# Fitting a nanobody to a HicB-like antitoxin

The target, a HicB-like antitoxin from Sphingomonadaceae: MFYFAVVHKDEDSAFGISFPDVPGCFSAADEEGDIIANAIEALSLYFEDEEMVPASPIGAIQKSAAEDLKQGAFLVQIPYLQRTGRTGRYNVSLDTGVVKMIDSAARTRKMTRSAFLEDAALKEIGVG

The starting nanobody: QVQLVETGGGLVQPGGSLRLSCTASGFTSRGYFDNWVRQAPGKGLEWLSGIWSRGSYAYYADSVKGRFTISRDNAKNTLYLQMNSLQPDDTAVYFCARADGAAAALRFDYWGQGTQVTVSS

Here is the predicted structure of the unmutated complex.
């Protein structure tokens, strides 16, 4: 799912990151390239002890953030995946040669096959 | 490591104003969020406001927006809360709290002892 973040930037300051749907959760980034990762981390920490809230559509966010947007803030759509912390067993069919390459790469990084596959999938999805 | 000390609490009449200060000592090499949190008698903690150590943007709970203003002076390592239009429901112990790193999610690494604010006739 996605939450909209309102991002502020002064010329000489870090980016400020807030969430209209999640008051009390906010983040910051020194570099533009860190905005999404830091926003995801903040949401993950907030929802560790709080129930997730519904995400508002962009029209509602534009209304609630209208003054911020007028002053030069911008919106960023933040992908959020709540990890359950539970491991399940799943059956997959993969080319045997590819599995050998996966296992070799995982061994080099001191990872299990499952850990490697999950890490690679999260990176491809854009949340890891 | 980091120590936070609040000052400026006291007794004030309804409609009055009060300015809280929080002086930090110690060293933090990373960025951080400084926050004000209060606890009314018999109630849980309520986050009020937060500010990033390297920015001027501030965030507020709806219950205090428009009445309270957070600010900081990095040269003095001091956090402020200007409270206006105070009402009896604002009576609480007020804490400053610091979250190390780039996430402020109601989880704070350092807390002050708190300062009492009482709004009464």

All structures and outcomes here were predicted by a model, not measured in an experiment. Numbering runs sequentially along each chain, not by an antibody scheme.

The site centred on target strands carrying His8, Ser18 and the aromatic Phe26. It also included a helix bearing Leu45, Tyr46 and Glu48, and loops containing the acidic Asp10, Asp30 and Asp49.

The starting nanobody gathered Phe33 (CDR1), Trp47 (framework) and Tyr59 (CDR2) around target Phe26, while CDR3 reached the helix. Each step was compared with the baseline, meaning the best design so far.

## 1. Positions 33, 54 and 104

Mutating the binder's phenylalanine 33 to methionine, arginine 54 to leucine and alanine 104 to lysine lowered predicted affinity. Phe33 had rested against target Phe26, and Ala104 had shared a backbone hydrogen bond with that residue. Losing a ring and adding a long, charged side chain may have disturbed this patch, but the variant could not be placed reliably.

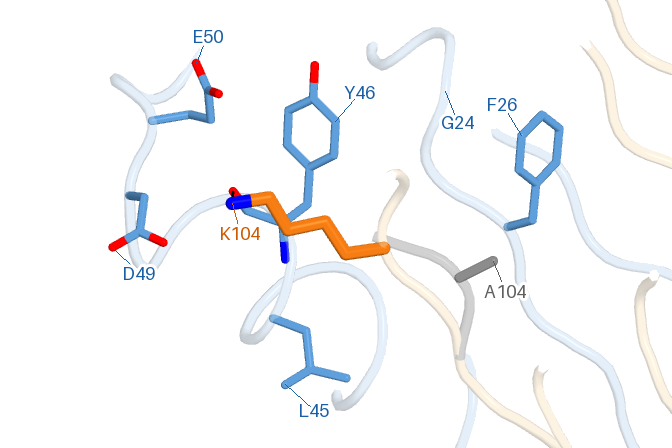
Alanine 104 to lysine near target Phe26 and Tyr46, with the old side chain gray, the new one orange and target residues blue. Only one of the repeated predictions is pictured each time, with dashes for its possible hydrogen bonds; the description keeps to bonds found in a majority of the models.

## 2. Positions 52, 102, 104 and 105

Tryptophan 52 to phenylalanine, alanine 102 to serine, alanine 104 to glycine and alanine 105 to serine together underperformed in silico. Trp52 had covered target Ala14 and Ala28, while Ala105 had met target Leu45 and Tyr46. No dependable pose emerged, though a smaller ring and a more polar CDR3 plausibly offered less hydrophobic contact.

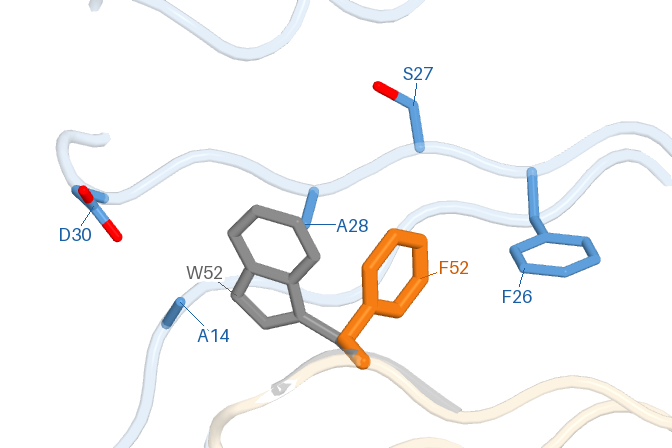
Tryptophan 52 to phenylalanine, overlaid on the earlier pose, near target Ala14 and Ala28.

## 3. Positions 104 and 107

Predicted affinity was lower with alanine 104 to tyrosine and arginine 107 to leucine. Arg107 had formed salt bridges with target Glu48 and Asp49, which leucine cannot do, and tyrosine added bulk where the binder's backbone had met target Phe26. Either could have mattered, and the new binding geometry was uncertain.

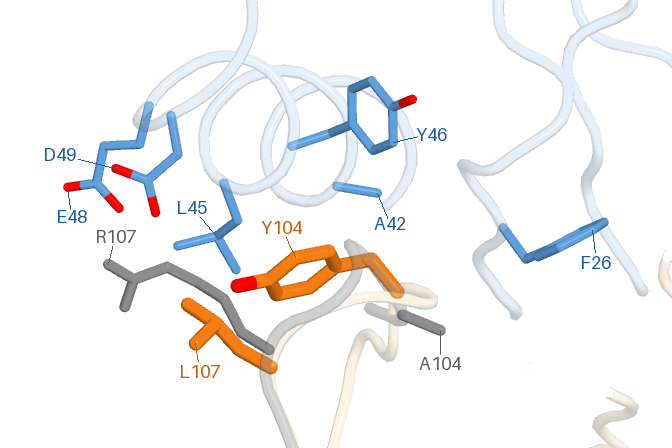
Alanine 104 to tyrosine and arginine 107 to leucine, with target Phe26, Glu48 and Asp49.

## 4. Positions 55, 59 and 104

A variant combining glycine 55 to valine, tyrosine 59 to isoleucine and alanine 104 to histidine underperformed in silico. Gly55 had made no lasting contact, whereas Tyr59 had lain against target Ser18 and Phe26. Without a trustworthy pose, losing that ring and crowding position 104 remained only possible explanations.

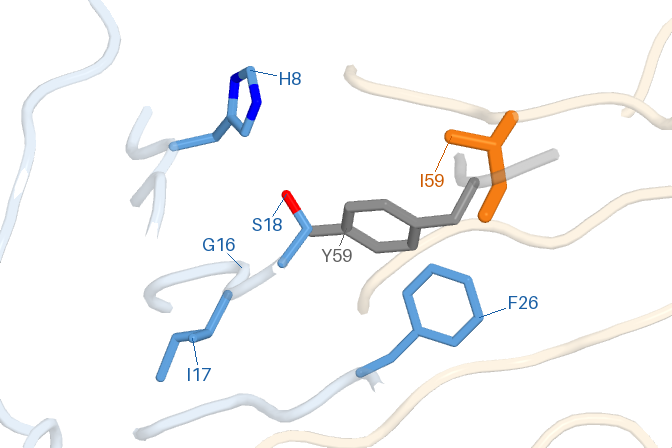
Tyrosine 59 to isoleucine beside target Ser18 and Phe26.

## 5. Positions 52 and 59

Changing tryptophan 52 to lysine and tyrosine 59 to isoleucine gave lower predicted affinity. The two rings had spanned target Ala14, Ala28, Ser18 and Phe26. The model found no convincing placement, perhaps because neither replacement offers a broad, flat face.

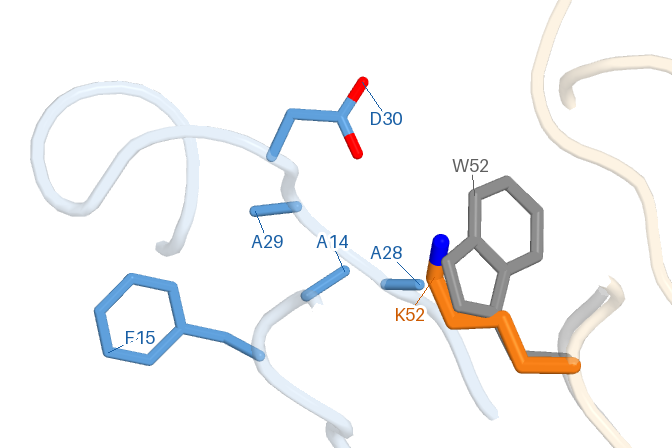
Tryptophan 52 to lysine, overlaid on the earlier pose, near target Ala14, Ala28 and Asp30.

## 6. Positions 33, 50, 54 and 105

This step mutated phenylalanine 33 to leucine, glycine 50 to tryptophan, arginine 54 to tyrosine and alanine 105 to leucine, and predicted affinity fell. Gly50 had only grazed target Phe26, and Arg54 had brushed target Ser13. Tryptophan may have overfilled the space around Phe26 while leucine removed one of its aromatic partners, but the complex was too uncertain to tell.

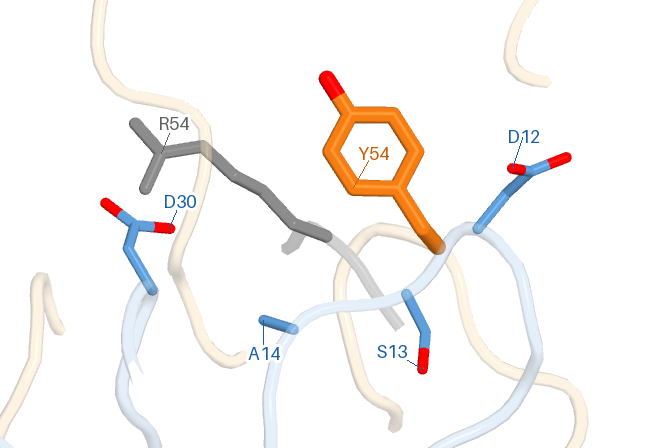
Arginine 54 to tyrosine near target Ser13, Ala14 and Asp30.

## 7. Positions 102, 103 and 107

With alanine 102 to leucine, alanine 103 to aspartate and arginine 107 to tyrosine, predicted affinity was far lower. Ala102's backbone had hydrogen-bonded to target Ser27, and Ala103 had lightly touched target Phe26 and Leu45. There was no reliable new pose. A charge beside those hydrophobic residues was probably costly, as was giving up Arg107's salt bridges.

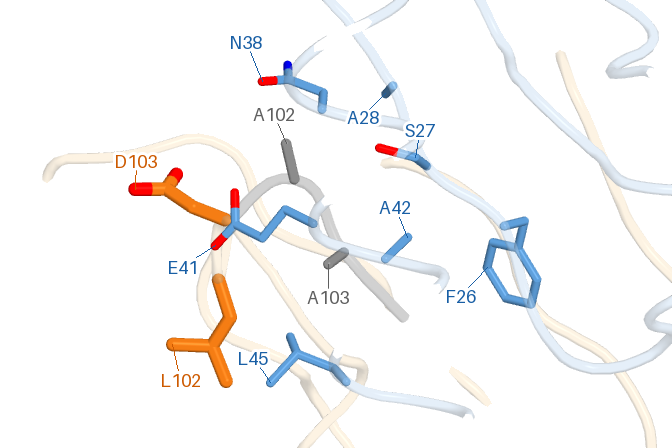
Alanine 103 to aspartate and alanine 102 to leucine, overlaid on the earlier pose, near target Phe26, Ser27 and Leu45.

## 8. Positions 33, 50, 57 and 59

Phenylalanine 33 to asparagine, glycine 50 to alanine, tyrosine 57 to alanine and tyrosine 59 to lysine underperformed in silico as a set. They removed rings that had contacted target His8, Ser18 and Phe26, which may explain why no clear binding mode appeared. The starting nanobody remained the baseline.

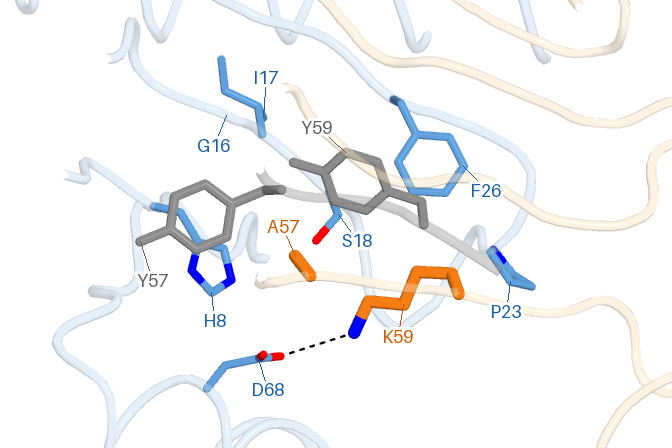
Tyrosine 59 to lysine and tyrosine 57 to alanine, with target His8, Ser18 and Phe26.

## 9. Positions 31, 57 and 105

With glycine 31 to lysine, tyrosine 57 to histidine and alanine 105 to glycine, predicted affinity was far higher, and this became the baseline.

Where Gly31 had lacked a stable partner, Lys31 formed a salt bridge with target Asp30. His57 kept tyrosine's contact with target His8 and added a hydrogen bond. Gly105 traded alanine's packing against the helix for a backbone hydrogen bond with target Gly24, possibly helped by glycine's flexibility.

The pose also shifted. Binder Trp52 gained contact with target Phe26 and a hydrogen bond to the Ser27 backbone, while binder Ser56 met target Asp10. No single mutation could be credited.

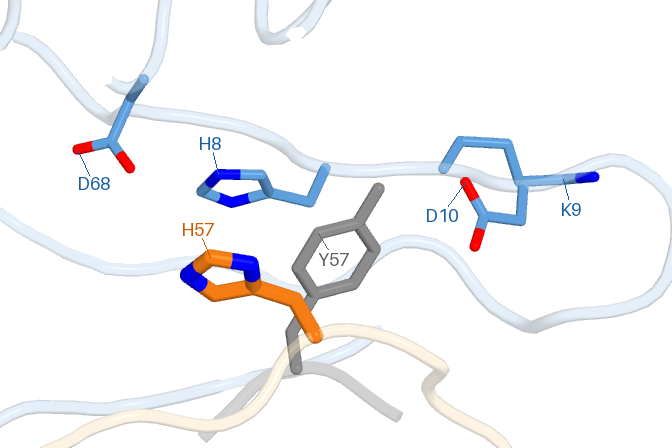
Tyrosine 57 to histidine beside target His8 and Asp10.

## 10. Positions 33, 56, 59 and 107

Mutating phenylalanine 33, serine 56 and tyrosine 59 to isoleucine, plus arginine 107 to leucine, sharply lowered predicted affinity. Ser56 had hydrogen-bonded to target Asp10 and Ser13, and Arg107 had engaged target Glu48, Asp49 and the Leu45 backbone. Hydrocarbon side chains cannot make such bonds. That loss, with fewer rings around target Phe26, may be why the variant had no dependable pose.

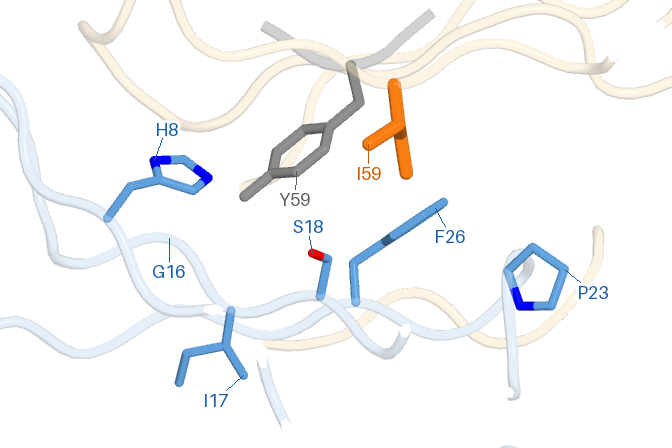
Tyrosine 59 to isoleucine near target Ile17, Ser18 and Phe26.

## 11. Positions 33 and 55

Phenylalanine 33 to tyrosine with glycine 55 to asparagine underperformed heavily in silico. Phe33 had leaned on target Phe26, and Gly55 had skimmed target Ser13 and Ala14. Both mutations added polar groups, which are costly to bury without partners, but the uncertain pose left this a guess.

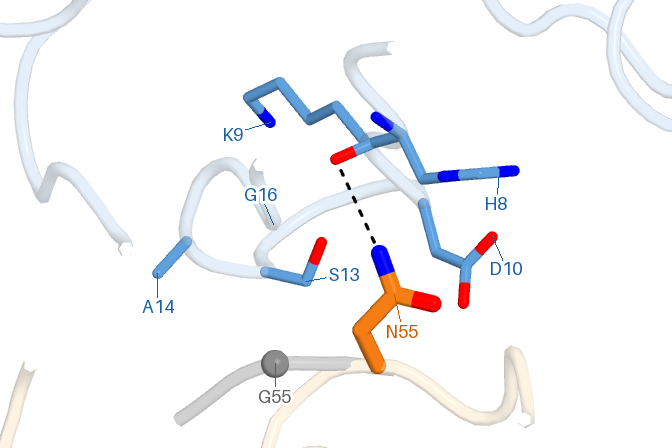
Glycine 55 to asparagine near target Ser13, Ala14 and Gly16.

## 12. Positions 54 and 55

Arginine 54 to aspartate with glycine 55 to valine outperformed the baseline in silico and replaced it. Val55 settled against target Ala14, Phe15 and Gly16, where glycine had offered little contact. Binder Ser56 gained a backbone hydrogen bond to target Ser13.

Asp54 kept the backbone hydrogen bond with target Ala14 and packed against it, but exchanged a salt bridge to target Asp30 for a close approach of like charges. Better packing may have outweighed that repulsion. Valine's earlier appearance in step 4 shows how one mutation can fare differently in different company.

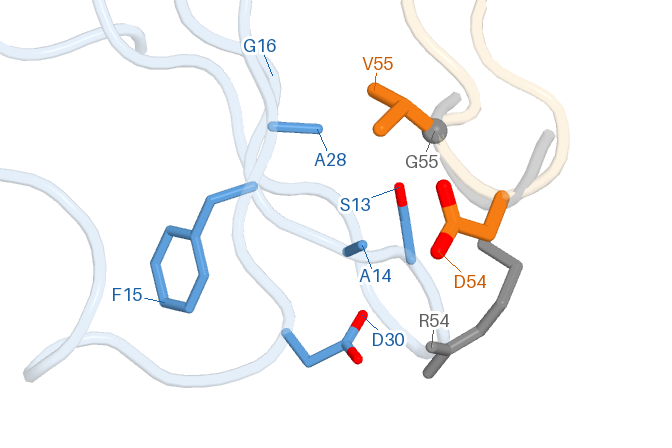
Arginine 54 to aspartate and glycine 55 to valine, with target Ala14, Phe15, Gly16 and Asp30.

## 13. Positions 54, 55, 57 and 105

Reverting aspartate 54 to arginine, valine 55 to glycine, histidine 57 to tyrosine and glycine 105 to alanine made predicted affinity far lower. Arg54 recovered its salt bridge, Tyr57 still touched target His8, and Ala105 kept the bond to target Gly24. However, valine's packing vanished, along with binder Ser56's backbone bond and binder Ala103's contact with target Phe26. Lys31, the only mutation left, could not sustain the gains alone.

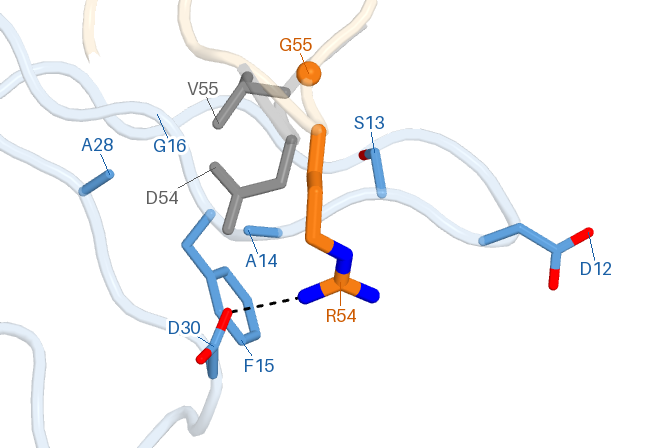
Aspartate 54 to arginine and valine 55 to glycine near target Ser13, Ala14 and Asp30.

## 14. Positions 29, 31 and 56

Serine 29 to proline, lysine 31 to phenylalanine and serine 56 to threonine left predicted affinity lower. Position 29 had no consistent contact before or after. Phe31 lay against target Ala14 and Ala28 through Asp30, but this packing may not have repaid the lost salt bridge. Thr56 also dropped serine's side-chain hydrogen bond to target Ser13.

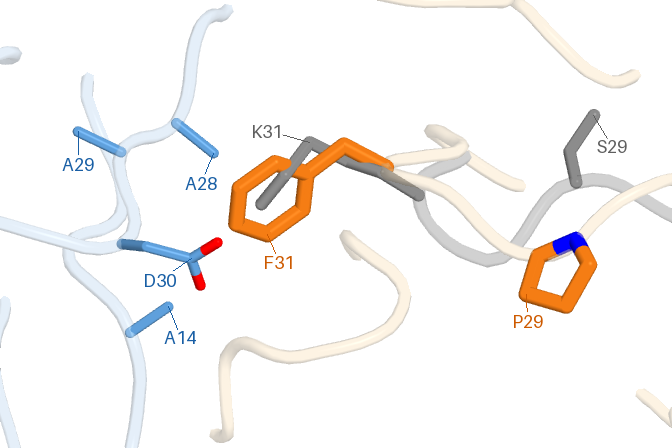
Lysine 31 to phenylalanine and serine 29 to proline, with target Ala14, Ala28 and Asp30.

## 15. Positions 30, 53, 56 and 107

A variant carrying arginine 30 to lysine, serine 53 to asparagine, serine 56 to threonine and arginine 107 to lysine outperformed in silico and became the baseline. Binder positions 30 and 53 had no persistent target contact in either form.

Thr56 retained the hydrogen bond to target Asp10 and the backbone bond to Ser13, while its side chain now packed against Ser13. Lys107 held on to target Asp49 and the Leu45 backbone but lost Glu48. These contacts did not clearly explain the gain.

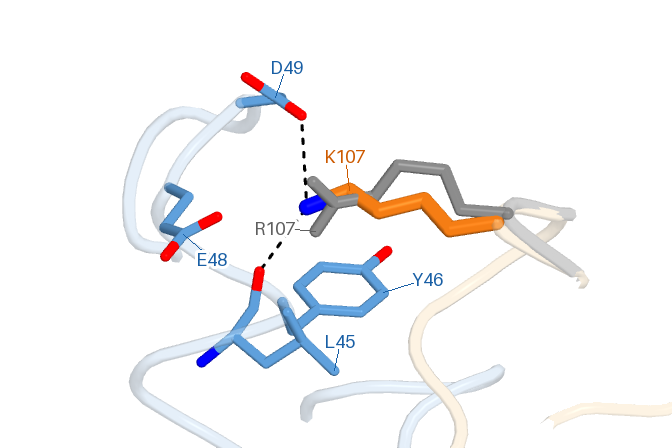
Arginine 107 to lysine beside target Leu45, Glu48 and Asp49.

## 16. Positions 55 and 59

After valine 55 to methionine and tyrosine 59 to methionine, predicted affinity was much lower. Met55 left target Ala14 and Gly16 for His8, Lys9, Asp10 and Ser13. Met59 still reached target Phe26 but lost tyrosine's Ser18 contact and hydrogen bond to the Ile17 backbone.

The nanobody shifted, breaking Asp54's backbone bond with target Ala14 and Trp52's contact with target Ala28. Flexible methionines may have positioned CDR2 less precisely.

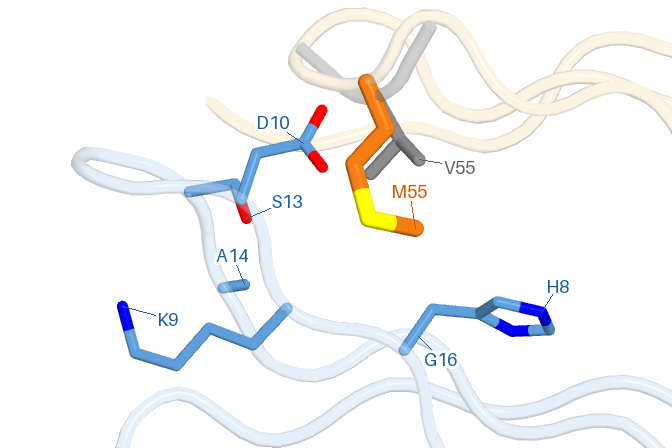
Valine 55 to methionine, with the old binder overlaid on the new pose, near target His8, Asp10 and Ala14.

## 17. Positions 54 and 102

Pairing aspartate 54 to arginine with alanine 102 to glycine underperformed in silico. Arg54 regained the salt bridge to target Asp30, but binder Lys31 lost its own, suggesting competition for one partner in this design. Gly102 gave up alanine's contact with target Ala42 and only brushed Phe26 and Leu45.

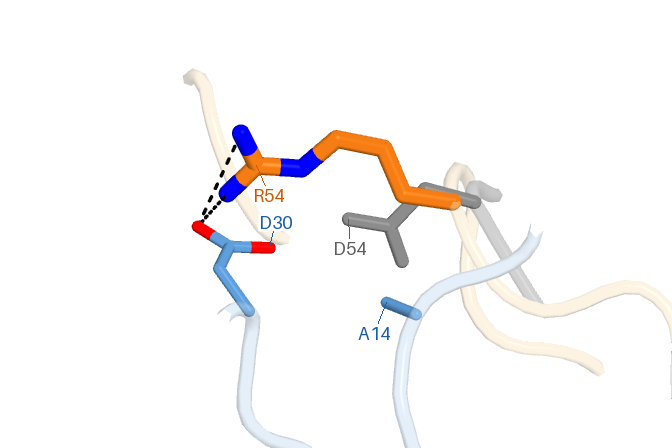
Aspartate 54 to arginine beside target Ala14 and Asp30.

## The resulting nanobody

The best design came from step 15 and also carried the mutations from steps 9 and 12. Its predicted affinity was far higher than the starting nanobody's, and its interface was modelled with confidence.

Its sequence: QVQLVETGGGLVQPGGSLRLSCTASGFTSKKYFDNWVRQAPGKGLEWLSGIWNDVTHAYYADSVKGRFTISRDNAKNTLYLQMNSLQPDDTAVYFCARADGAAAGLKFDYWGQGTQVTVSS

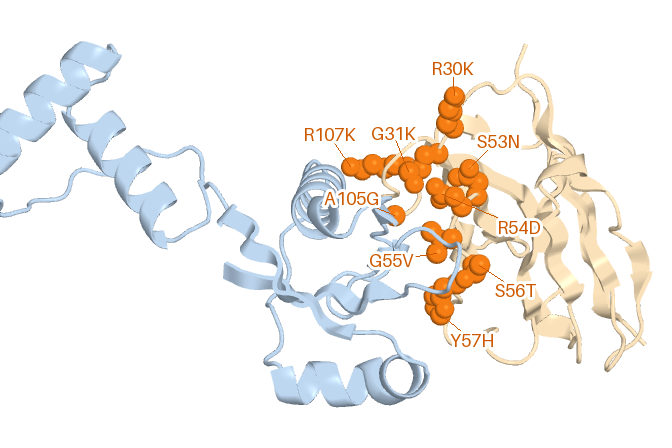
The final complex, with the target pale blue, the binder pale orange and side chains that differ from the start as orange spheres.

## What this target wants from a binder

The predictions favored an aromatic cluster around target Phe26, built from binder Phe33, Trp47, Trp52 and Tyr59. Trp47 was never varied, and every variant that replaced one of the others underperformed. Mutations always came in groups, so individual preferences are inferences.

In CDR2, the favored combination was a compact hydrophobic Val55 against target Ala14 and Gly16, a hydroxyl at 56 for target Asp10, and His57 for target His8. In CDR3, it was alanines at 102 to 104 and glycine at 105, which probably let the loop fit against the helix while its backbone bonded to target Gly24 and Phe26. Positive charges were favored at binder position 31, facing target Asp30, and 107, facing target Asp49.

The predictions argued against stripping the aromatic cluster, putting bulky or charged side chains at 102 to 105, or making 107 neutral. They also gave no support to restoring Arg54 once Lys31 was paired with target Asp30.